Scientist: How does a binder cover exposed hydrophobic side chains while also suiting the charges around them? That is the problem at this site on ribose-5-phosphate isomerase from the Patescibacteria group, where a nonpolar patch lies between an acidic loop and the basic residues of a helix.

The target is: MKIYLAADHGGYELKNKLLEFVRELGYEVEDCGAFSLDMEDDYPLFIQAAARKVSADVESGTDSRAIVIGGSGQGEAFAANRIRGVRAVVYYGEPLRKQIDAKGKELDMISSTREHNNSNVLSLAGRFLSENEAKAAVRRWLEAHYDKAERHERRHAMLEEKVST

The starting design, a 78-residue minibinder, is: GMSPKEKQQLAIVELIKKAAELLKEKDKTGLREKMFAVLEEAKAKKFPKRVFGQVARMAAKEDPELGKQLRAKIKELL

Folding the sequences together gives this model.
Amino acid sequence: MKIYLAADHGGYELKNKLLEFVRELGYEVEDCGAFSLDMEDDYPLFIQAAARKVSADVESGTDSRAIVIGGSGQGEAFAANRIRGVRAVVYYGEPLRKQIDAKGKELDMISSTREHNNSNVLSLAGRFLSENEAKAAVRRWLEAHYDKAERHERRHAMLEEKVST
Amino acid sequence: GMSPKEKQQLAIVELIKKAAELLKEKDKTGLREKMFAVLEEAKAKKFPKRVFGQVARMAAKEDPELGKQLRAKIKELL
């Protein structure tokens, strides 16, 4: 499975560390930029390049993911979610309240975004996460499996019908 | 299917990536000429002025004199 990574200057250093980490986990990685530290760069350029590659893979039936990094991660998720077929989610730390599924199994936020929402882009809040927190979140997100159910498939299809004019 | 604007954005990223790769190469033979060719490509593809500025800033970080040469070339092209 191929994993695209992108960041502006705010996430540049963490992106480079995550490129190495994700490769060490056994995934094929692609750096979608930024390719140098430029304090004047604009995050949508690089984030949307990664998101468009995920979108193209969705269209061709190829499984892929992107990891995007910024300060808060919010703008990056906004930018990625403009792209058809992308379901970007933000991670900025562990919630204080534990989530429990109907069978009593503890379910974290990251796993839930994969399991229920079939998220294909993870937006990391680089200003709120240590390197180790980011690595742990990335690993959990990449290892989580989608619960392919009719209700989820139906709702995800509706998102594509209502993506902006 | 990508729109023409979306295709241009991807082409901009590929050009910036090419510039970064050239600047990281250990062998600097013909680097100025190769970087000028990057600017010529950006002009031919009608990329926004900020792309030219970004390429020049990238070069200046590696070699301030190369950055000055690229800025002069940009003034000539635009």

Colleague: The structures and binding effects we discuss are all model predictions, not experimental findings.

Scientist: Take I16L, in the binder's first helix. Good idea or bad idea for binding?

Colleague: Good idea; predicted affinity rises. Isoleucine only grazes target F35 and L45, whereas leucine settles against target F35 and F46. Moving the branch point probably suits those rings, even though binder V13 loses target F46 and binder K24 loses its hydrogen bond to the target's F35 backbone. I16L carries forward.

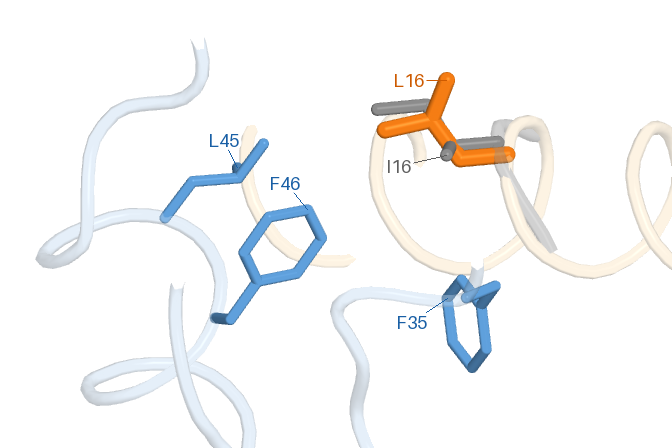
I16L beside target F35, L45 and F46, with the old side chain gray, the new one orange and target residues blue. In every panel, a dashed line is a polar contact in that particular model; the discussion ignores those that don't recur across predictions.

Scientist: Does G1R retain, exceed or fall short of the binding of the best design so far?

Colleague: It is predicted to retain it. Glycine at the binder's tip has no lasting partner, and arginine only brushes target E59, apparently too lightly for the opposite charges to matter. Glycine stays.

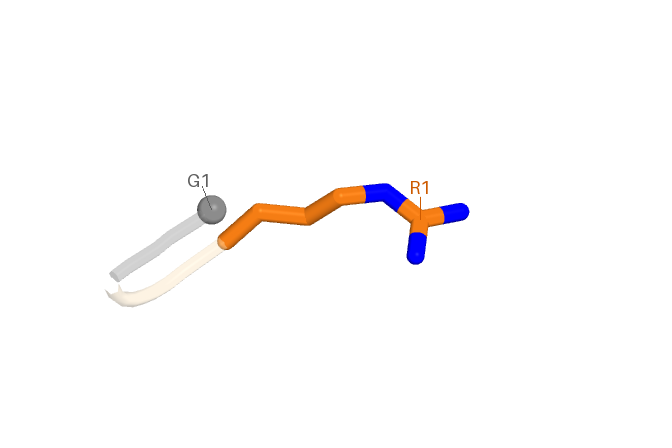
G1R, with no target residue near enough to be drawn.

Scientist: Is G1Q/K17F/K24M tolerated without loss of affinity?

Colleague: No, predicted affinity falls sharply. Beforehand, binder K17 lies against target F35, binder K24 skims it, and binder G1 is unengaged. The variant cannot be placed reliably on the target, so its contacts offer no explanation and no single substitution can be blamed. None is kept.

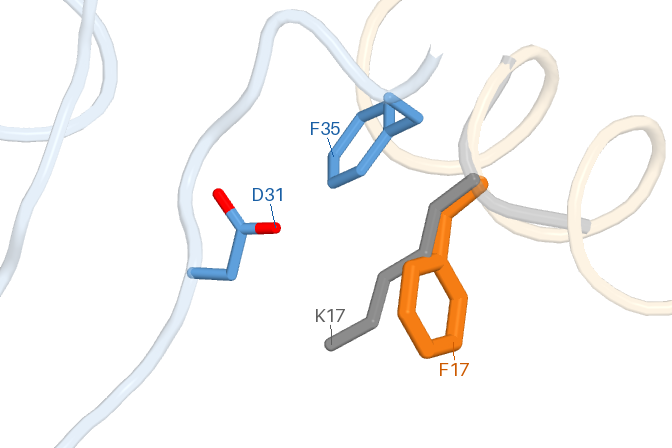
K17F laid onto the earlier design's pose, near target D31 and F35.

Scientist: What's the binding outcome of Q54M, in the binder's third helix?

Colleague: A predicted improvement. Glutamine makes only glancing contact with target D38, D41, L45 and F46, while methionine rests against L45 and F46. A flexible, nonpolar side chain plausibly covers that patch better than an amide that needs hydrogen-bond partners. Q54M joins I16L.

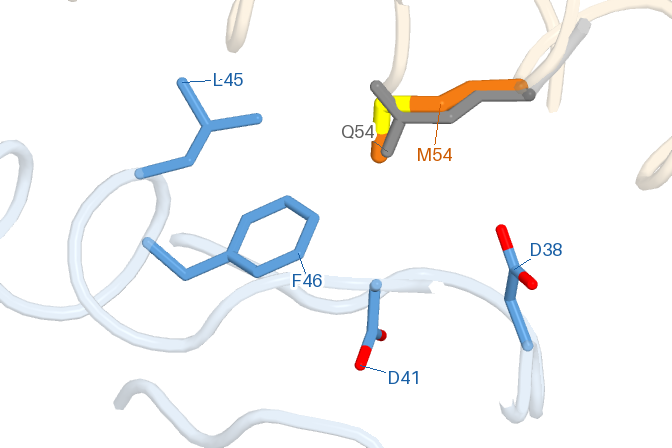
Q54M among target D38, D41, L45 and F46.

Scientist: Would you expect R50Y to destabilise the complex?

Colleague: No, predicted stability stays about the same. This third-helix position trades a faint contact with target D42 for a faint one with target L45, so neither side chain seems to contribute much here. Arginine stays.

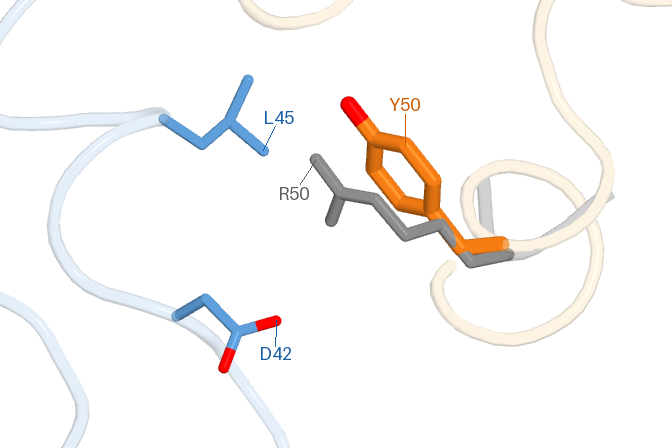
R50Y near target D42 and L45.

Scientist: And V13M/M54H/R57Y, good idea or bad?

Colleague: Bad; modelled binding drops steeply. Binder V13 and M54 normally cover the hydrophobic patch, and binder R57 forms a salt bridge with target D38. The variant has no dependable bound structure. Crowding, added polarity or lost charge could each contribute, and the set is discarded.

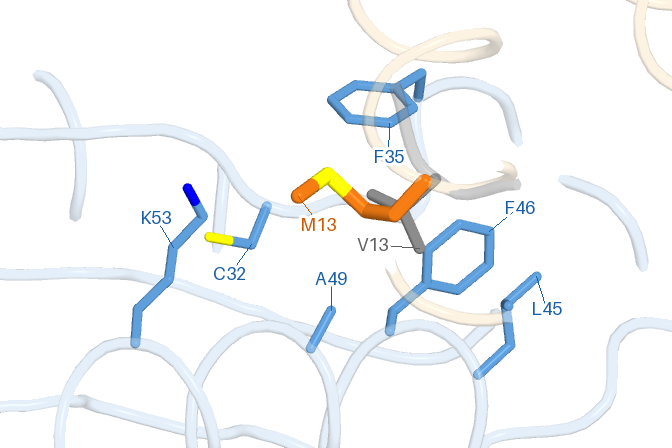
V13M with target residues including F35, L45, F46 and A49.

Scientist: Does Q9D match, beat or trail the best design so far?

Colleague: It matches it in predicted binding. Glutamine in the binder's first helix hydrogen-bonds to target R52, whereas aspartate leans on target L45. Binder K61 also loses its hydrogen bond to the target's L37 backbone, so neither bond looks essential. Glutamine stays.

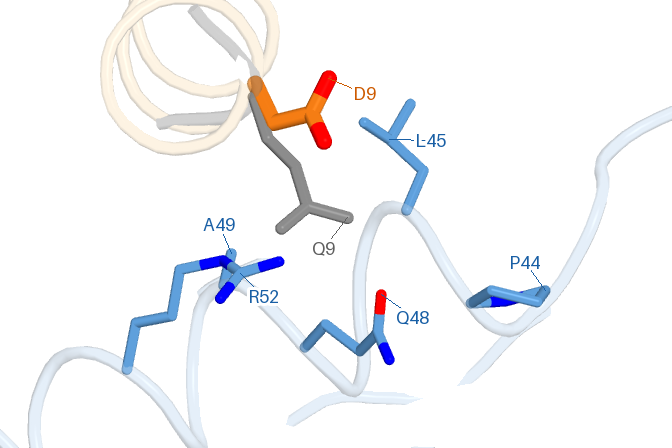
Q9D near target L45, Q48, A49 and R52.

Scientist: Can the binder take E6W/K17I/K61L without losing affinity?

Colleague: No, the computed loss is large. Before the change, binder E6 forms a salt bridge with target R52, binder K17 meets target F35, and binder K61 hydrogen-bonds to target L37. All three charged side chains become hydrophobic, but the resulting placement is too uncertain to show which matters. The variant is dropped.

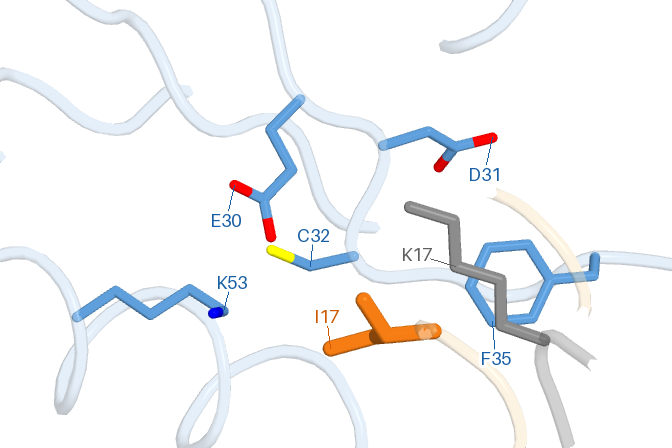
K17I near target E30, D31, C32, F35 and K53.

Scientist: What does Q9D/M58A/K61P do to binding?

Colleague: No meaningful shift is predicted. Binder position 9 again exchanges target R52 for L45. In the third helix, alanine skims target S36 as methionine does, and proline gives up lysine's hold on target L37. Binder E14 loses its salt bridge with target K53 but also escapes the like charge of target E30, which may compensate. Nothing carries forward.

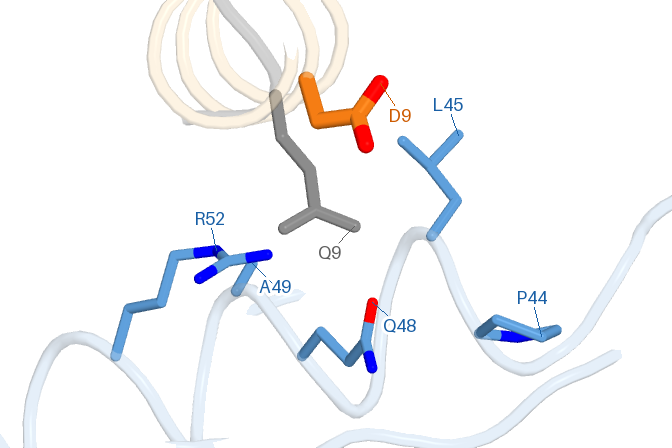
Q9D from this combination, with target L45, Q48, A49 and R52.

Scientist: Would G1S destabilise the complex?

Colleague: No, computed stability is essentially unchanged. Serine, like glycine in the best design so far, only grazes target E59. The hydrogen bond from binder K61 to target L37 disappears without evident cost. The variant is not adopted.

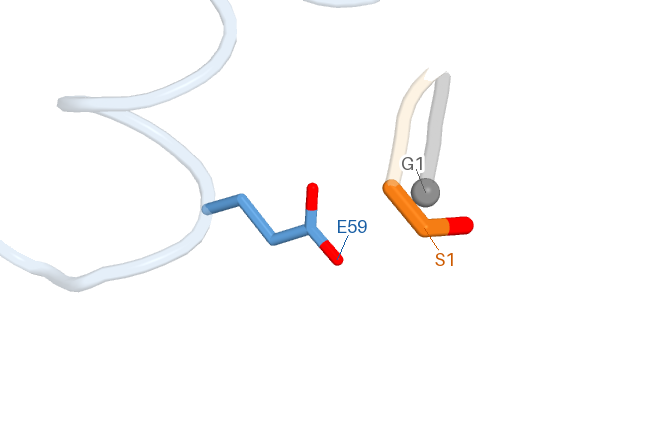
G1S beside target E59.

Scientist: Is Q9D/M58P/K68E a good or bad idea for binding?

Colleague: Neither, really; predicted binding holds steady. Aspartate again meets target L45 instead of R52, proline sits more snugly against target S36 than methionine, and position 68, in the binder's fourth helix, stays unengaged. Binder E14 loses both charged neighbours and binder L16 loses target F35. Gains and losses may cancel, and the set is left behind.

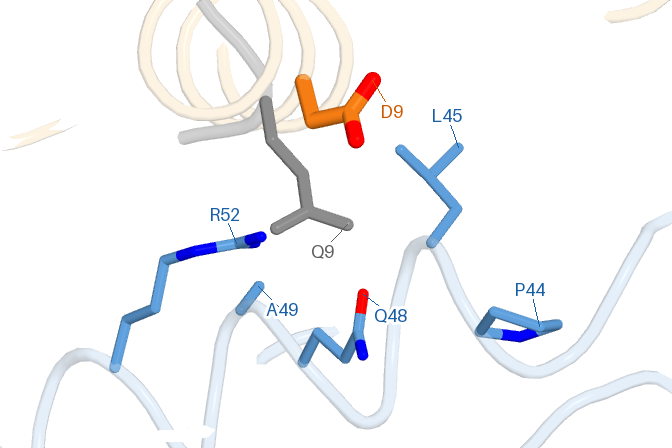
Q9D in this variant, near target P44, L45 and R52.

Scientist: Does M58A alone retain, exceed or fall short of the current binding?

Colleague: It retains it, by prediction. Both side chains make only marginal contact with target S36, suggesting that methionine's bulk does little here. Binder K61 again sheds its hydrogen bond to target L37. Methionine stays.

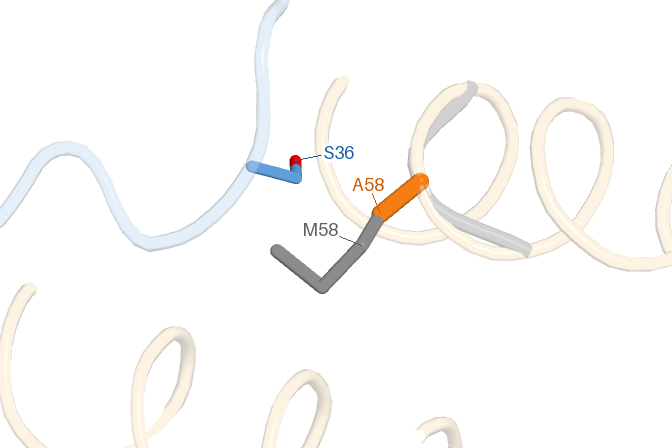
M58A beside target S36.

Scientist: Is L16K tolerated without loss of affinity?

Colleague: No, predicted affinity plunges. Leucine nestles against target F35 and F46, and with lysine no trustworthy bound arrangement emerges. The likely cause is the cost of drawing a charged group out of water into a nonpolar contact. Leucine stays.

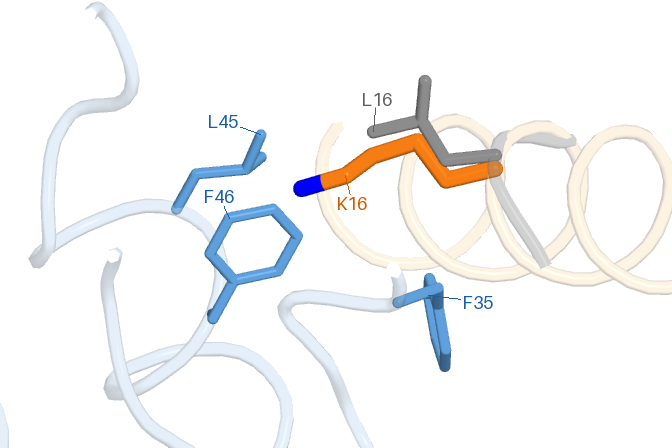
L16K laid onto the earlier design's pose, with target F35, L45 and F46.

Scientist: What's the binding outcome of G1S/E6A/L10Q?

Colleague: An improvement in predicted binding. In the binder's first helix, glutamine keeps leucine's contacts with target A49 and R52 and adds hydrogen bonds to the A49 backbone and to R52. Alanine still touches target R52 but gives up glutamate's salt bridge, while serine merely brushes target E59. Binder R50 also gains a hydrogen bond to the target's E40 backbone.

G1S alone is neutral, which points toward the other substitutions. Glutamine's amide plausibly suits this polar edge, but its effect cannot be separated from that of E6A. All three carry forward.

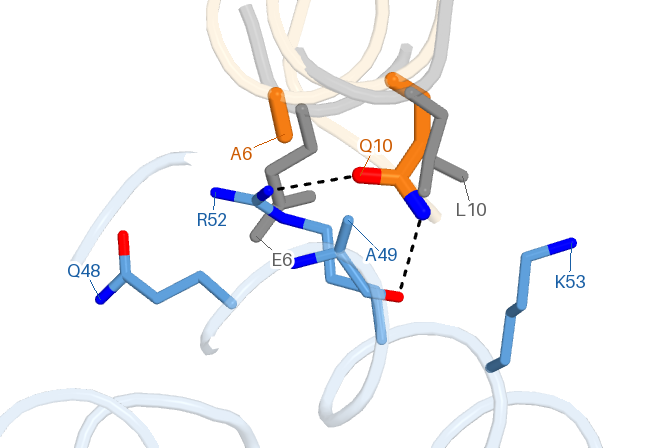
L10Q and E6A with target Q48, A49, R52 and K53.

Scientist: Would you expect R57V to destabilise the complex?

Colleague: Yes, the complex is predicted to be less stable. Arginine in the binder's third helix forms salt bridges with target D38 and E40. Valine touches D38 but offers no charge to the acidic loop, which probably explains the loss. Arginine stays.

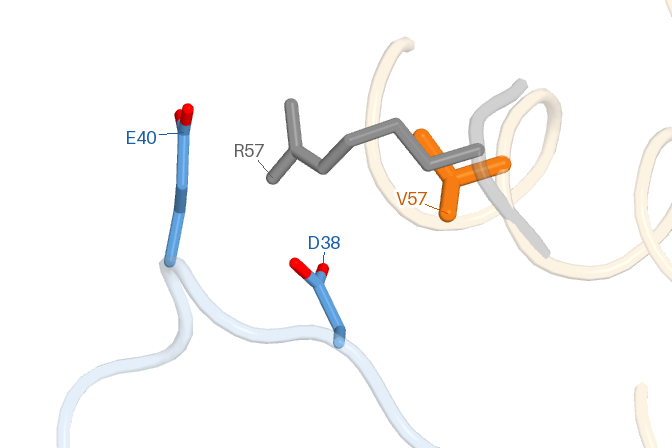
R57V beside target D38 and E40.

Scientist: How about K61V, good idea or bad?

Colleague: Neither; modelled binding holds steady. In the best design so far, this lysine rests on target L37 without a salt bridge, and valine scarcely reaches that residue. The contact seems dispensable, but with nothing gained, lysine stays.

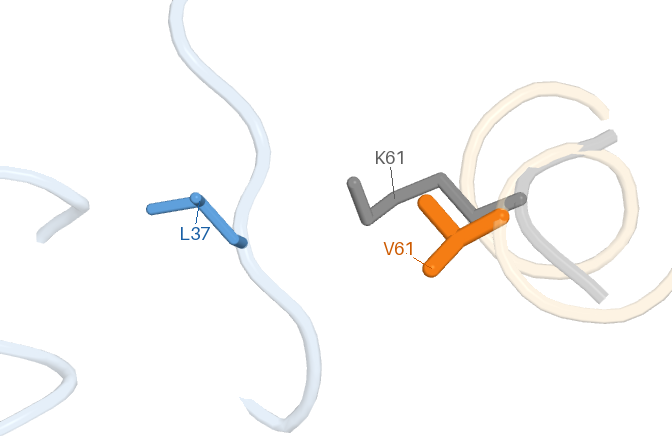
K61V beside target L37.

Scientist: Does Q10F/A20G/M58I equal, exceed or fall short of the best design so far?

Colleague: Its predicted binding falls short. Phenylalanine lies against target A49, R52 and K53 but cannot make glutamine's hydrogen bonds. Glycine gives up alanine's contact with target F35, only grazes target S36, and may loosen the binder's first helix. Isoleucine fits closer to target S36 than methionine does.

Elsewhere, binder V13 loses target A49 and binder L16 loses target F35, although binder K24 regains its hydrogen bond to the F35 backbone. The loss cannot be assigned to one substitution, and none is kept.

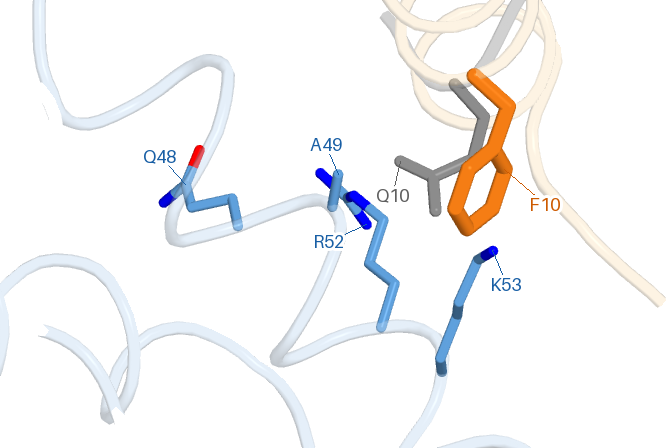
Q10F with target Q48, A49, R52 and K53.

Scientist: Which design comes out best overall?

Colleague: The one carrying G1S/E6A/L10Q/I16L/Q54M. Its predicted binding is far better than the starting design's, and its interface is modelled with confidence.

Its sequence is: SMSPKAKQQQAIVELLKKAAELLKEKDKTGLREKMFAVLEEAKAKKFPKRVFGMVARMAAKEDPELGKQLRAKIKELL

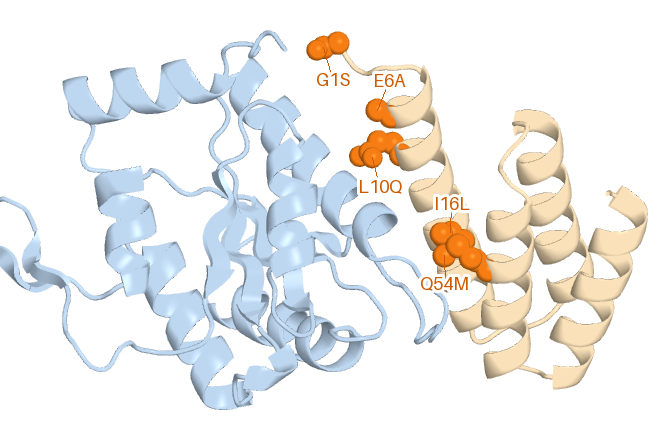
The whole final complex, with the target pale blue, the binder pale orange and side chains that differ from the start as orange spheres.

Scientist: So what does this target want from a binder?

Colleague: The predictions favor a nonpolar centre over target F35, L45, F46 and A49. Binder L16 and M54 have the clearest support, since each improves predicted binding alone. Binder I12, V13, K17 and A20 complete that cover, though their individual contributions are untested.

Around it, they favor matched polar groups. Binder R57 supplies positive charge to target D38 and E40. Near target A49 and R52, a hydrogen-bonding glutamine at binder position 10 is favored together with a small alanine at 6. Binder positions 1, 9, 50, 58 and 61 tolerate the single substitutions tried.

The predictions argue against lysine at binder position 16 and against trading R57 for a short nonpolar residue. More tentatively, they discourage replacing several charged interface residues with hydrophobic ones at once.